The target is a KdsC family phosphatase from Gammaproteobacteria.

Target sequence: MRDKYTGIQLVLFDVDGVLTDGGLNITSEGEIYKQFNVKDGVAIALLKAHGIRTGVVSGKQSAALDYRCKQLALDVIITGCSDKLSAAQRLVSEMNIAPSQIVFVGDDIIDLSVMDFVGVSYSPADGHVLAKRRADIILECPGGAGVAREVAEHILFSRGLSLEEMYQPLLIKDERTIVVQ

Starting binder sequence: DEEDEEEYEEIAEIMLEILEELEELYFYLKRQGDERAFIIKELRNIFYELFIEFIEEVQRRRQ

Predicted complex (target, then binder):
């Protein structure tokens, strides 16, 4: 069990309904902004401090999402994606990792095939009932309320770290001020 | 104090061990295609909520 989580090398998040609450802010010029949670920045820094790469796989693309992905310094940015499973399969080859080393966080029926493919899958508390049934782990928080931090902490708890132990690398350096933004 | 801190850490470690065993059983049943995996997942989710509440309570007492 601990070996399963120690072997995780990549965490992939869906965006809408996972990193956001699923709300779309659409104008005549398209989706101009998205609301993200500051806890996601801490989560990415935390995962990185423990040697875990991070990314997003989204069916949508927007300038707001692109900006957030750069801001978070994600290792994998897949947006405007119509086939999330094929994208995940390509990552296996391109990054030389096994499906068992990937975590995926999804909330809806379009995510089911990716959930079957990866080593561990999560769903937010307010995910679609079929996504929650398929996910290995159901989170306590809903989409947009700090899902990434809960996932990061669960992985690290499952590696046997306490809260204090998992956060120690961030507390030693000022890097947390860069990431929290 | 120091004794309370050690007690809280021990309880948290035991809770994590229980979570680990429930998750291991879940993954084992899932690999076998055993439909009882769903029941074990539900039990794990209930215990996970208790674990999160405990961790949050410990953090509140440290403030």
């Amino acid at each position: 069990m601990r070996d399963k989580y120690t072997g995780i090398q990549l965490v992939l998040f869906d965006v809408d309904g996972v990193l956001t609450d699923g709300g779309l802010n659409i104008t005549s010029e398209g989706e101009i902004y998205k609301q993200f949670n500051v806890k996601d920045g801490v989560a990415i820094a935390l995962l990185k401090a423990h040697g875990i790469r991070t990314g997003v796989v989204s069916g949508k693309q927007s300038a707001a999402l692109d900006y957030r992905c750069k801001q978070l310094a994600l290792d994998v940015i897949i947006t405007g994606c119509s086939d999330k499973l094929s994208a995940a399969q390509r990552l296996v080859s391109e990054m030389n990792i096994a499906p068992s080393q990937i975590v995926f966080v999804g909330d809806d029926i379009i995510d089911l095939s990716v959930m079957d493919f990866v080593g561990v899958s999560y769903s937010p508390a307010d995910g679609h009932v079929l996504a929650k049934r398929r996910a290995d782990i159901i989170l306590e928080c809903p989409g947009g309320a700090g899902v990434a931090r809960e996932v990061a902490e669960h992985i690290l708890f499952s590696r046997g770290l306490s809260l204090e132990e998992m956060y120690q690398p961030l507390l030693i350096k000022d890097e947390r001020t860069i990431v929290v933004q | 104090d120091e004794e309370d801190e050690e007690e809280y850490e021990e309880i948290a470690e035991i809770m994590l061990e229980i979570l680990e065993e429930l998750e291991e059983l879940y993954f084992y049943l899932k690999r076998q295609g055993d439909e009882r995996a769903f029941i074990i997942k539900e039990l794990r989710n209930i215990f996970y909520e208790l674990f999160i509440e405990f961790i949050e309570e410990v953090q509140r007492r440290r403030q």

All the structures and outcomes described here were predicted by computation, and none was measured in an experiment.

Tyr26→Glu with Glu56→Asp probably impaired binding relative to the starting design. In the binder's first helix, Tyr26 had lain against the target's Asp136 and hydrogen-bonded to it, while Glu56, in the second helix, had no lasting contact. The mutant could not be placed reliably on the target. A carboxylate facing Asp136 would invite repulsion, although the two replacements were not tested separately.

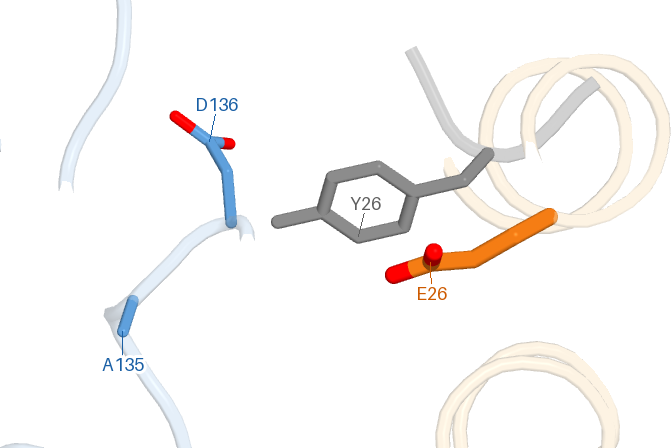
Tyr26→Glu beside the target's Ala135 and Asp136, with the old side chain in gray, the new one in orange and target residues in blue. Here and below, any dashes link polar atoms that lie close in one sampled model; a bond that most other predictions lack is treated as absent in the text.

The predicted bottom line on Phe27→Val with Phe38→Gln was poorer binding. The binder's Phe27 had rested on the target's Lys4, Val120 and Asp136, whereas Phe38 only grazed the target's Arg133. No dependable complex emerged. Valine may have been too small to cover the same surface, but either replacement could have contributed.

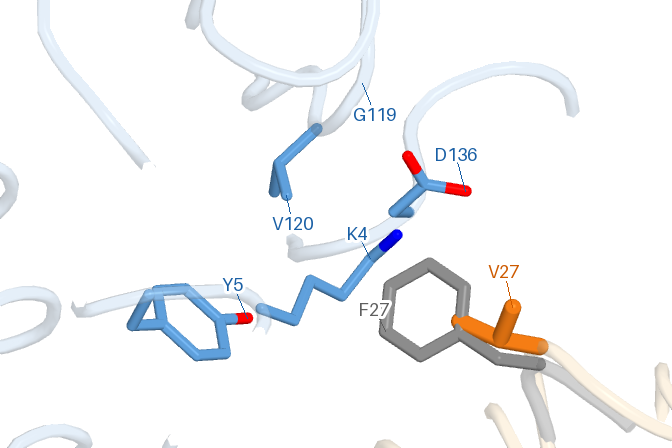
Phe27→Val overlaid on the earlier pose, near the target's Lys4, Tyr5, Gly119, Val120 and Asp136.

Edited by Glu23→Asn, the binder was predicted to bind less strongly. Glu23, in the first helix, had hydrogen-bonded to the target's Tyr5 and His154 and leaned on its Ile137. The mutant's position was uncertain. Asparagine can also form hydrogen bonds, but it is one carbon shorter and perhaps could not reach these partners.

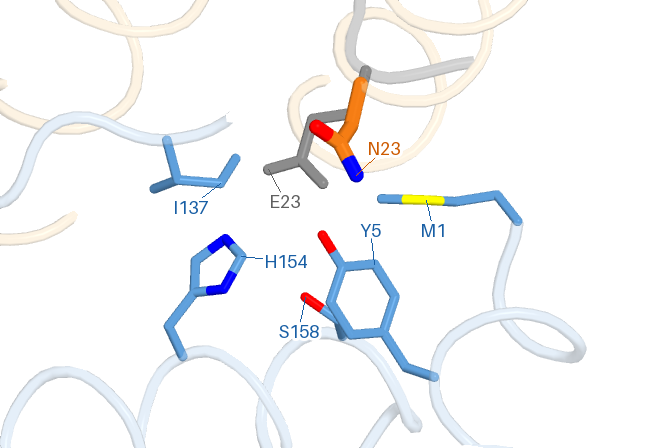
Glu23→Asn overlaid on the earlier pose, near the target's Met1, Tyr5, Ile137, His154 and Ser158.

Given Leu16→Ala and Tyr26→Met, the mutant was expected to fall short of the running best, still the starting design. Alanine removed most of a side chain that had nestled against the target's Phe157, and methionine lacked the hydroxyl that tyrosine could offer the target's Asp136. Either loss might explain why no convincing binding arrangement appeared.

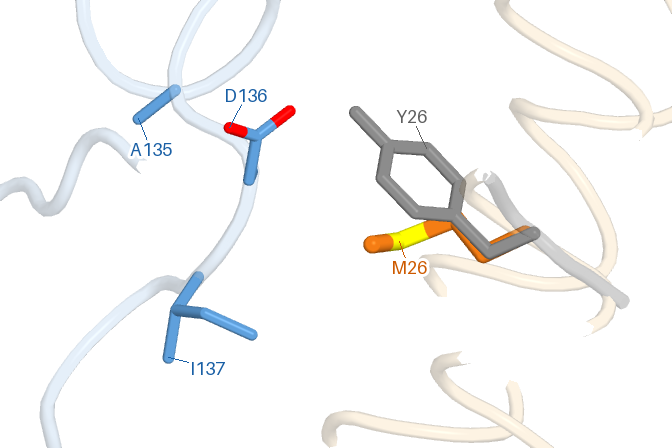
Tyr26→Met beside the target's Ala135, Asp136 and Ile137.

With Tyr26→Asp and Phe38→Tyr, the modelled binder gripped the target worse. Its placement was again unreliable. Aspartate traded a hydrogen-bond donor for a negative charge at the position facing the target's Asp136. That seemed a likelier cause than a hydroxyl added to the binder's peripheral Phe38, though the pairing left this open.

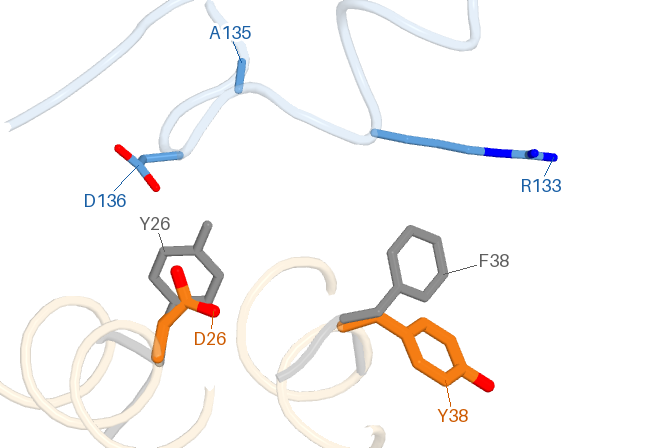
Tyr26→Asp and Phe38→Tyr overlaid on the earlier pose, near the target's Arg133, Ala135 and Asp136.

The Tyr26→Ile mutant's affinity probably sank below that of the running best. This replacement came alone, and it too left no trustworthy complex. Isoleucine is uncharged, so repulsion could not be the whole story at this position. Glutamate, aspartate, methionine and isoleucine all lacked tyrosine's ring and donor hydroxyl, suggesting that one or both mattered for holding the target's Asp136.

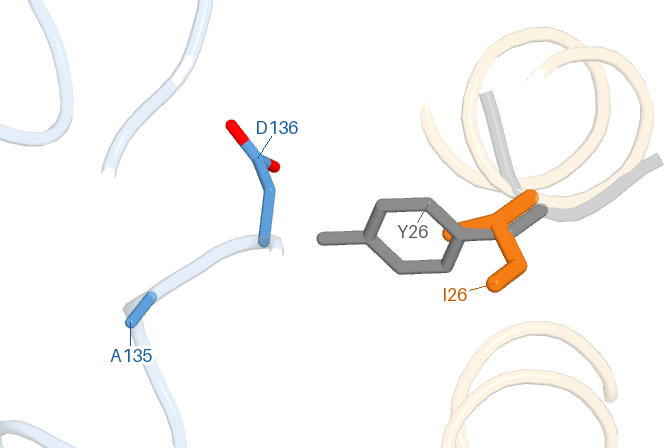
Tyr26→Ile overlaid on the earlier pose, near the target's Ala135 and Asp136.

Lys41→Asn probably weakened binding. From the binder's second helix, Lys41 had hydrogen-bonded to the backbone of the target's Lys132, Arg133 and Ala135, where a helix gives way to a loop. Such places expose carbonyl oxygens that suit lysine's positively charged tip. Short, neutral asparagine presumably could not fill that role, and the mutant had no well-defined position.

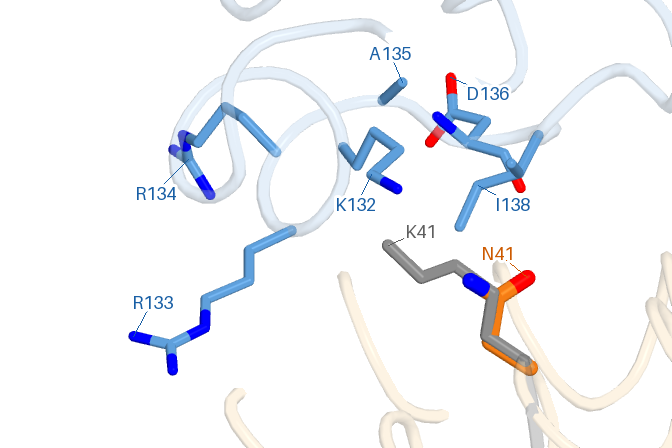
Lys41→Asn overlaid on the earlier pose, near the target's Lys132 through Asp136 and Ile138.

For Glu20→Gln with Lys30→Thr, the computed bottom line was poorer binding. The binder's Glu20 had only brushed the target's Met1 and Arg2, but Lys30 had formed a salt bridge with the target's Asp136. Threonine cannot supply that charge, a plausible but unisolated reason why the complex became uncertain.

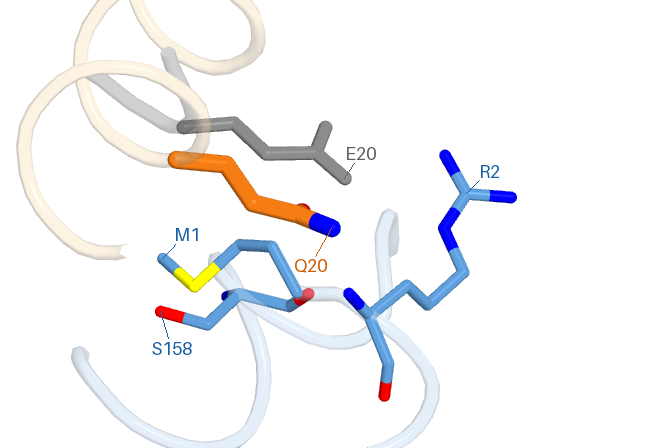
Glu20→Gln overlaid on the earlier pose, near the target's Met1, Arg2 and Ser158.

When edited by Arg44→Tyr, the binder was predicted to bind far more strongly. Arg44, in the second helix, had lain against the target's Ile137. Tyrosine kept that contact and added a hydrogen bond to the target's His154. Meanwhile the binder's Glu23 let go of both residues and settled against the target's Tyr5. A rigid ring with a polar tip apparently suited this partly nonpolar patch better than a flexible cation did. This mutant became the running best.

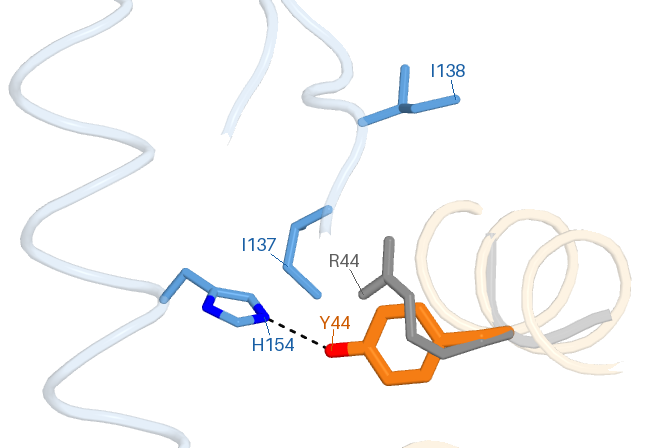
Arg44→Tyr among the target's Ile137, Ile138 and His154.

Given Leu16→Gln and Glu24→Asp, the mutant was expected to roughly equal the running best. Where the binder's Leu16 had made nonpolar contact with the target's Phe157, glutamine hydrogen-bonded to the backbone of Phe157 and Leu161. At binder position 24, aspartate gave up glutamate's faint touch on the target's Arg2. One kind of interaction seemed able to stand in for another, but neither replacement was kept.

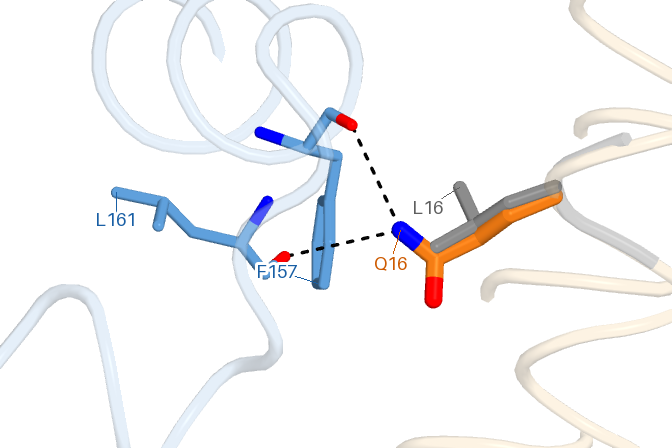
Leu16→Gln beside the target's Phe157 and Leu161.

With Tyr48→Phe and Glu49→Lys, the binder's predicted grip worsened. Phenylalanine stayed against the target's His154 but lost tyrosine's hydrogen bond to Glu150 and its contact with Glu140. Lysine removed a negative charge near the target's Glu140, yet only rested against it without a salt bridge. The binder's Lys41 and Asn45 also stopped packing against the target's Ile138, as did Gln59 against Leu163. The missing hydroxyl was a reasonable suspect, though it was never tested alone.

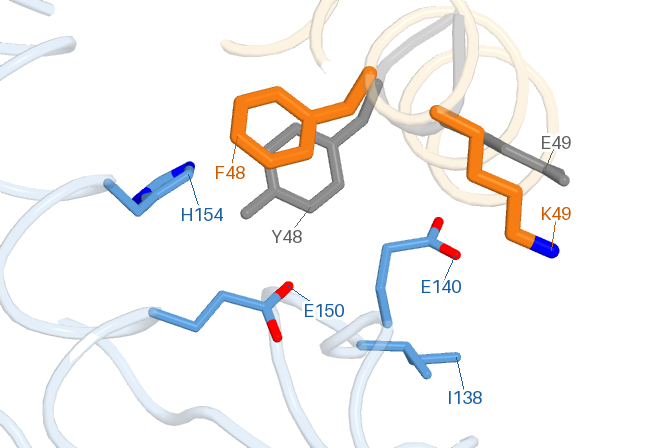
Tyr48→Phe and Glu49→Lys among the target's Ile138, Glu140, Glu150 and His154.

The Glu24→Asp mutant's affinity probably dropped below that of the running best. The shorter side chain lost only a marginal contact with the target's Arg2, which hardly explained the result. Since the same replacement had been about neutral alongside Leu16→Gln, that glutamine may have offset its cost.

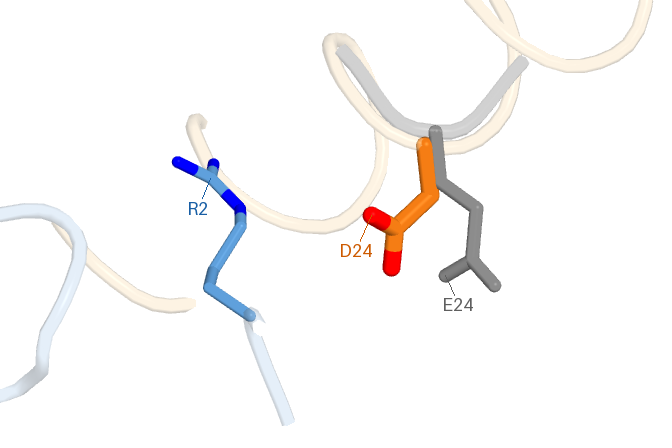
Glu24→Asp near the target's Arg2.

Lys41→Gln probably impaired binding severely. Lys41 had been hydrogen-bonding to the backbone of the target's Lys132, Arg133 and Ala135 while lying against Ile138, and without it the binder could not be positioned with confidence. Glutamine is longer than asparagine, yet neither amide served, so the site appeared to need lysine's charge, its full reach or both.

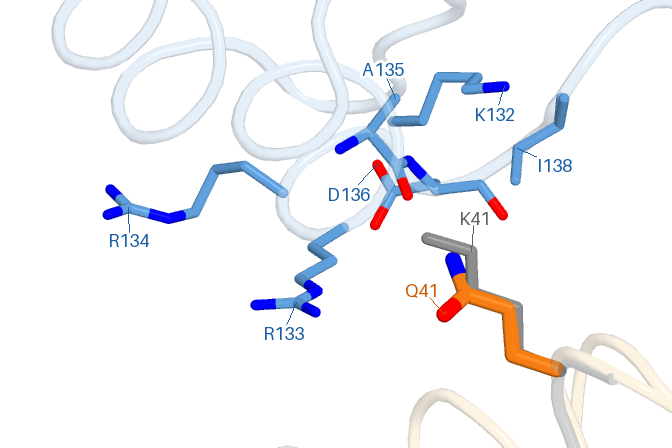
Lys41→Gln overlaid on the earlier pose, near the target's Lys132 through Asp136 and Ile138.

The predicted bottom line on Glu49→His with Glu56→Arg was improved binding. In the second helix, Glu49 had pressed a like charge against the target's Glu140, and Glu56 had lacked a steady partner. Histidine kept the contact without the negative charge and hydrogen-bonded to the backbone of the target's Ile138, while arginine formed a salt bridge with Glu140. The binder's Asn45 also gained a hydrogen bond to the Ile138 backbone, although Tyr48 left Glu140. Better charge matching was the likely explanation, with the credit undivided. Both replacements were carried into the running best.

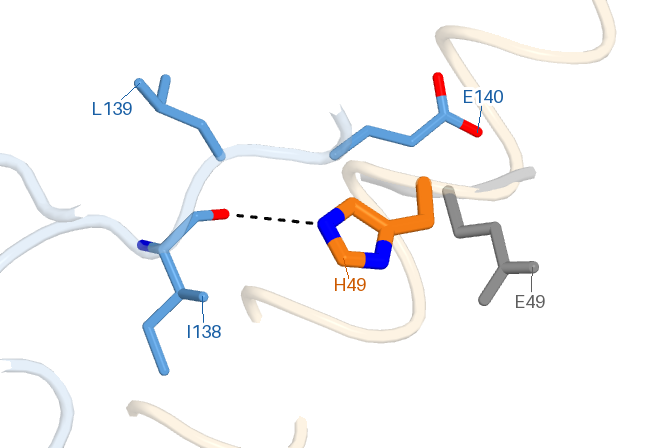
Glu49→His beside the target's Ile138, Leu139 and Glu140.

Edited by Lys30→Leu, the binder was predicted to bind much less strongly. The salt bridge to the target's Asp136 gave way to a glancing touch. Elsewhere, the binder's His49 lost its backbone hydrogen bond and its Glu53 came close to the target's like-charged Glu140. Together with the earlier threonine mutant, this suggested that position 30 needed a positive charge.

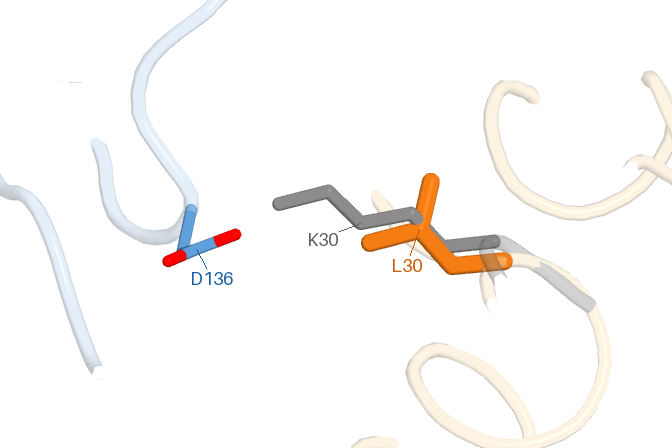
Lys30→Leu beside the target's Asp136.

Given Glu23→Gln, the mutant was expected to surpass the running best. Like glutamate, glutamine lay against the target's Met1 and Tyr5 and hydrogen-bonded to Tyr5. The binder's Glu20 gained a salt bridge with the target's Arg2, while Tyr44 lost contact with the target's Ile137. The unchanged contacts at position 23 did not explain the gain, but the earlier asparagine mutant, made on a different background, hinted that length mattered more here than charge. The replacement joined the running best.

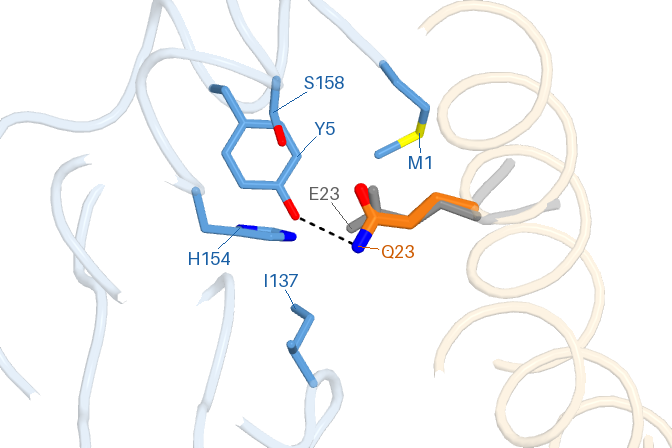
Glu23→Gln among the target's Met1, Tyr5, Ile137, His154 and Ser158.

With Phe51→Tyr, the modelled binder gripped the target far worse. The binder's Phe51 had packed against the target's Phe157, but tyrosine held no stable contact. Tyr44 regained the target's Ile137, yet the binder's Glu20, Gln59 and Arg62 lost their contacts with Met1, Leu163 and Glu164, respectively. The added hydroxyl may have been too bulky or polar for this spot, shifting the binder. The replacement was not kept.

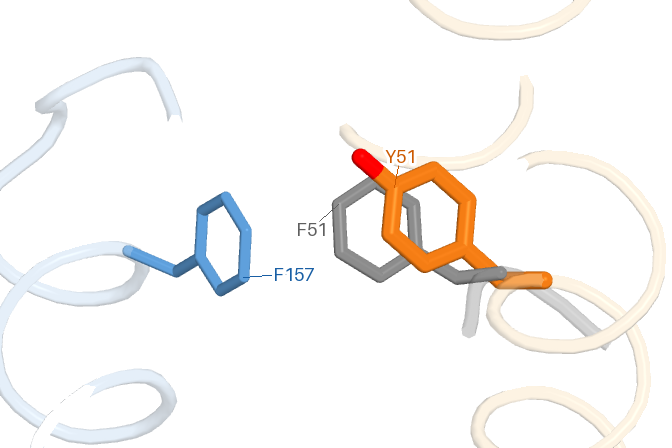
Phe51→Tyr near the target's Phe157.

The best design overall therefore carried Glu23→Gln, Arg44→Tyr, Glu49→His and Glu56→Arg. It was predicted to bind far better than the starting design, through a confidently modelled interface.

Final binder sequence: DEEDEEEYEEIAEIMLEILEELQELYFYLKRQGDERAFIIKELYNIFYHLFIEFIREVQRRRQ

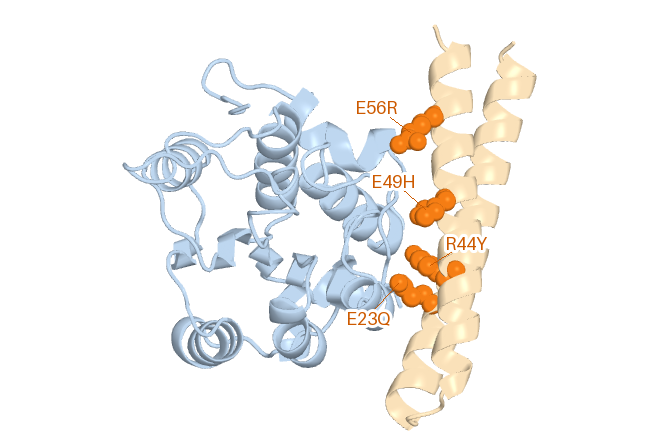
The whole final complex, with the target in pale blue, the binder in pale orange and the side chains that differ from the start as orange spheres.

The predictions favored a binder that held the target's Lys132 to Glu140 stretch with well-matched polar groups: Tyr26 and a positive Lys30 at Asp136, Lys41 at the exposed backbone, Asn45 and His49 along Ile138, and Arg56 opposite Glu140. They also favored hydrogen-bonding rings, Tyr44 and Tyr48, at the target's His154 and Glu150, and a plain nonpolar ring, Phe51, at its Phe157. Near the start of the target chain, the preferred binder had a full-length neutral Gln23 against Tyr5, a broad Phe27 against Lys4, and glutamates at positions 20 and 24, while position 16 seemed to accept leucine or glutamine. The support for binder positions 16, 20, 27, 45, 48, 49 and 56 came only from paired replacements or modelled contacts. The predictions argued against acidic groups facing the target's Asp136 or Glu140, neutral substitutes for either lysine, shorter side chains at positions 23 and 24, loss of the tyrosine at 26, and a hydroxyl at 51.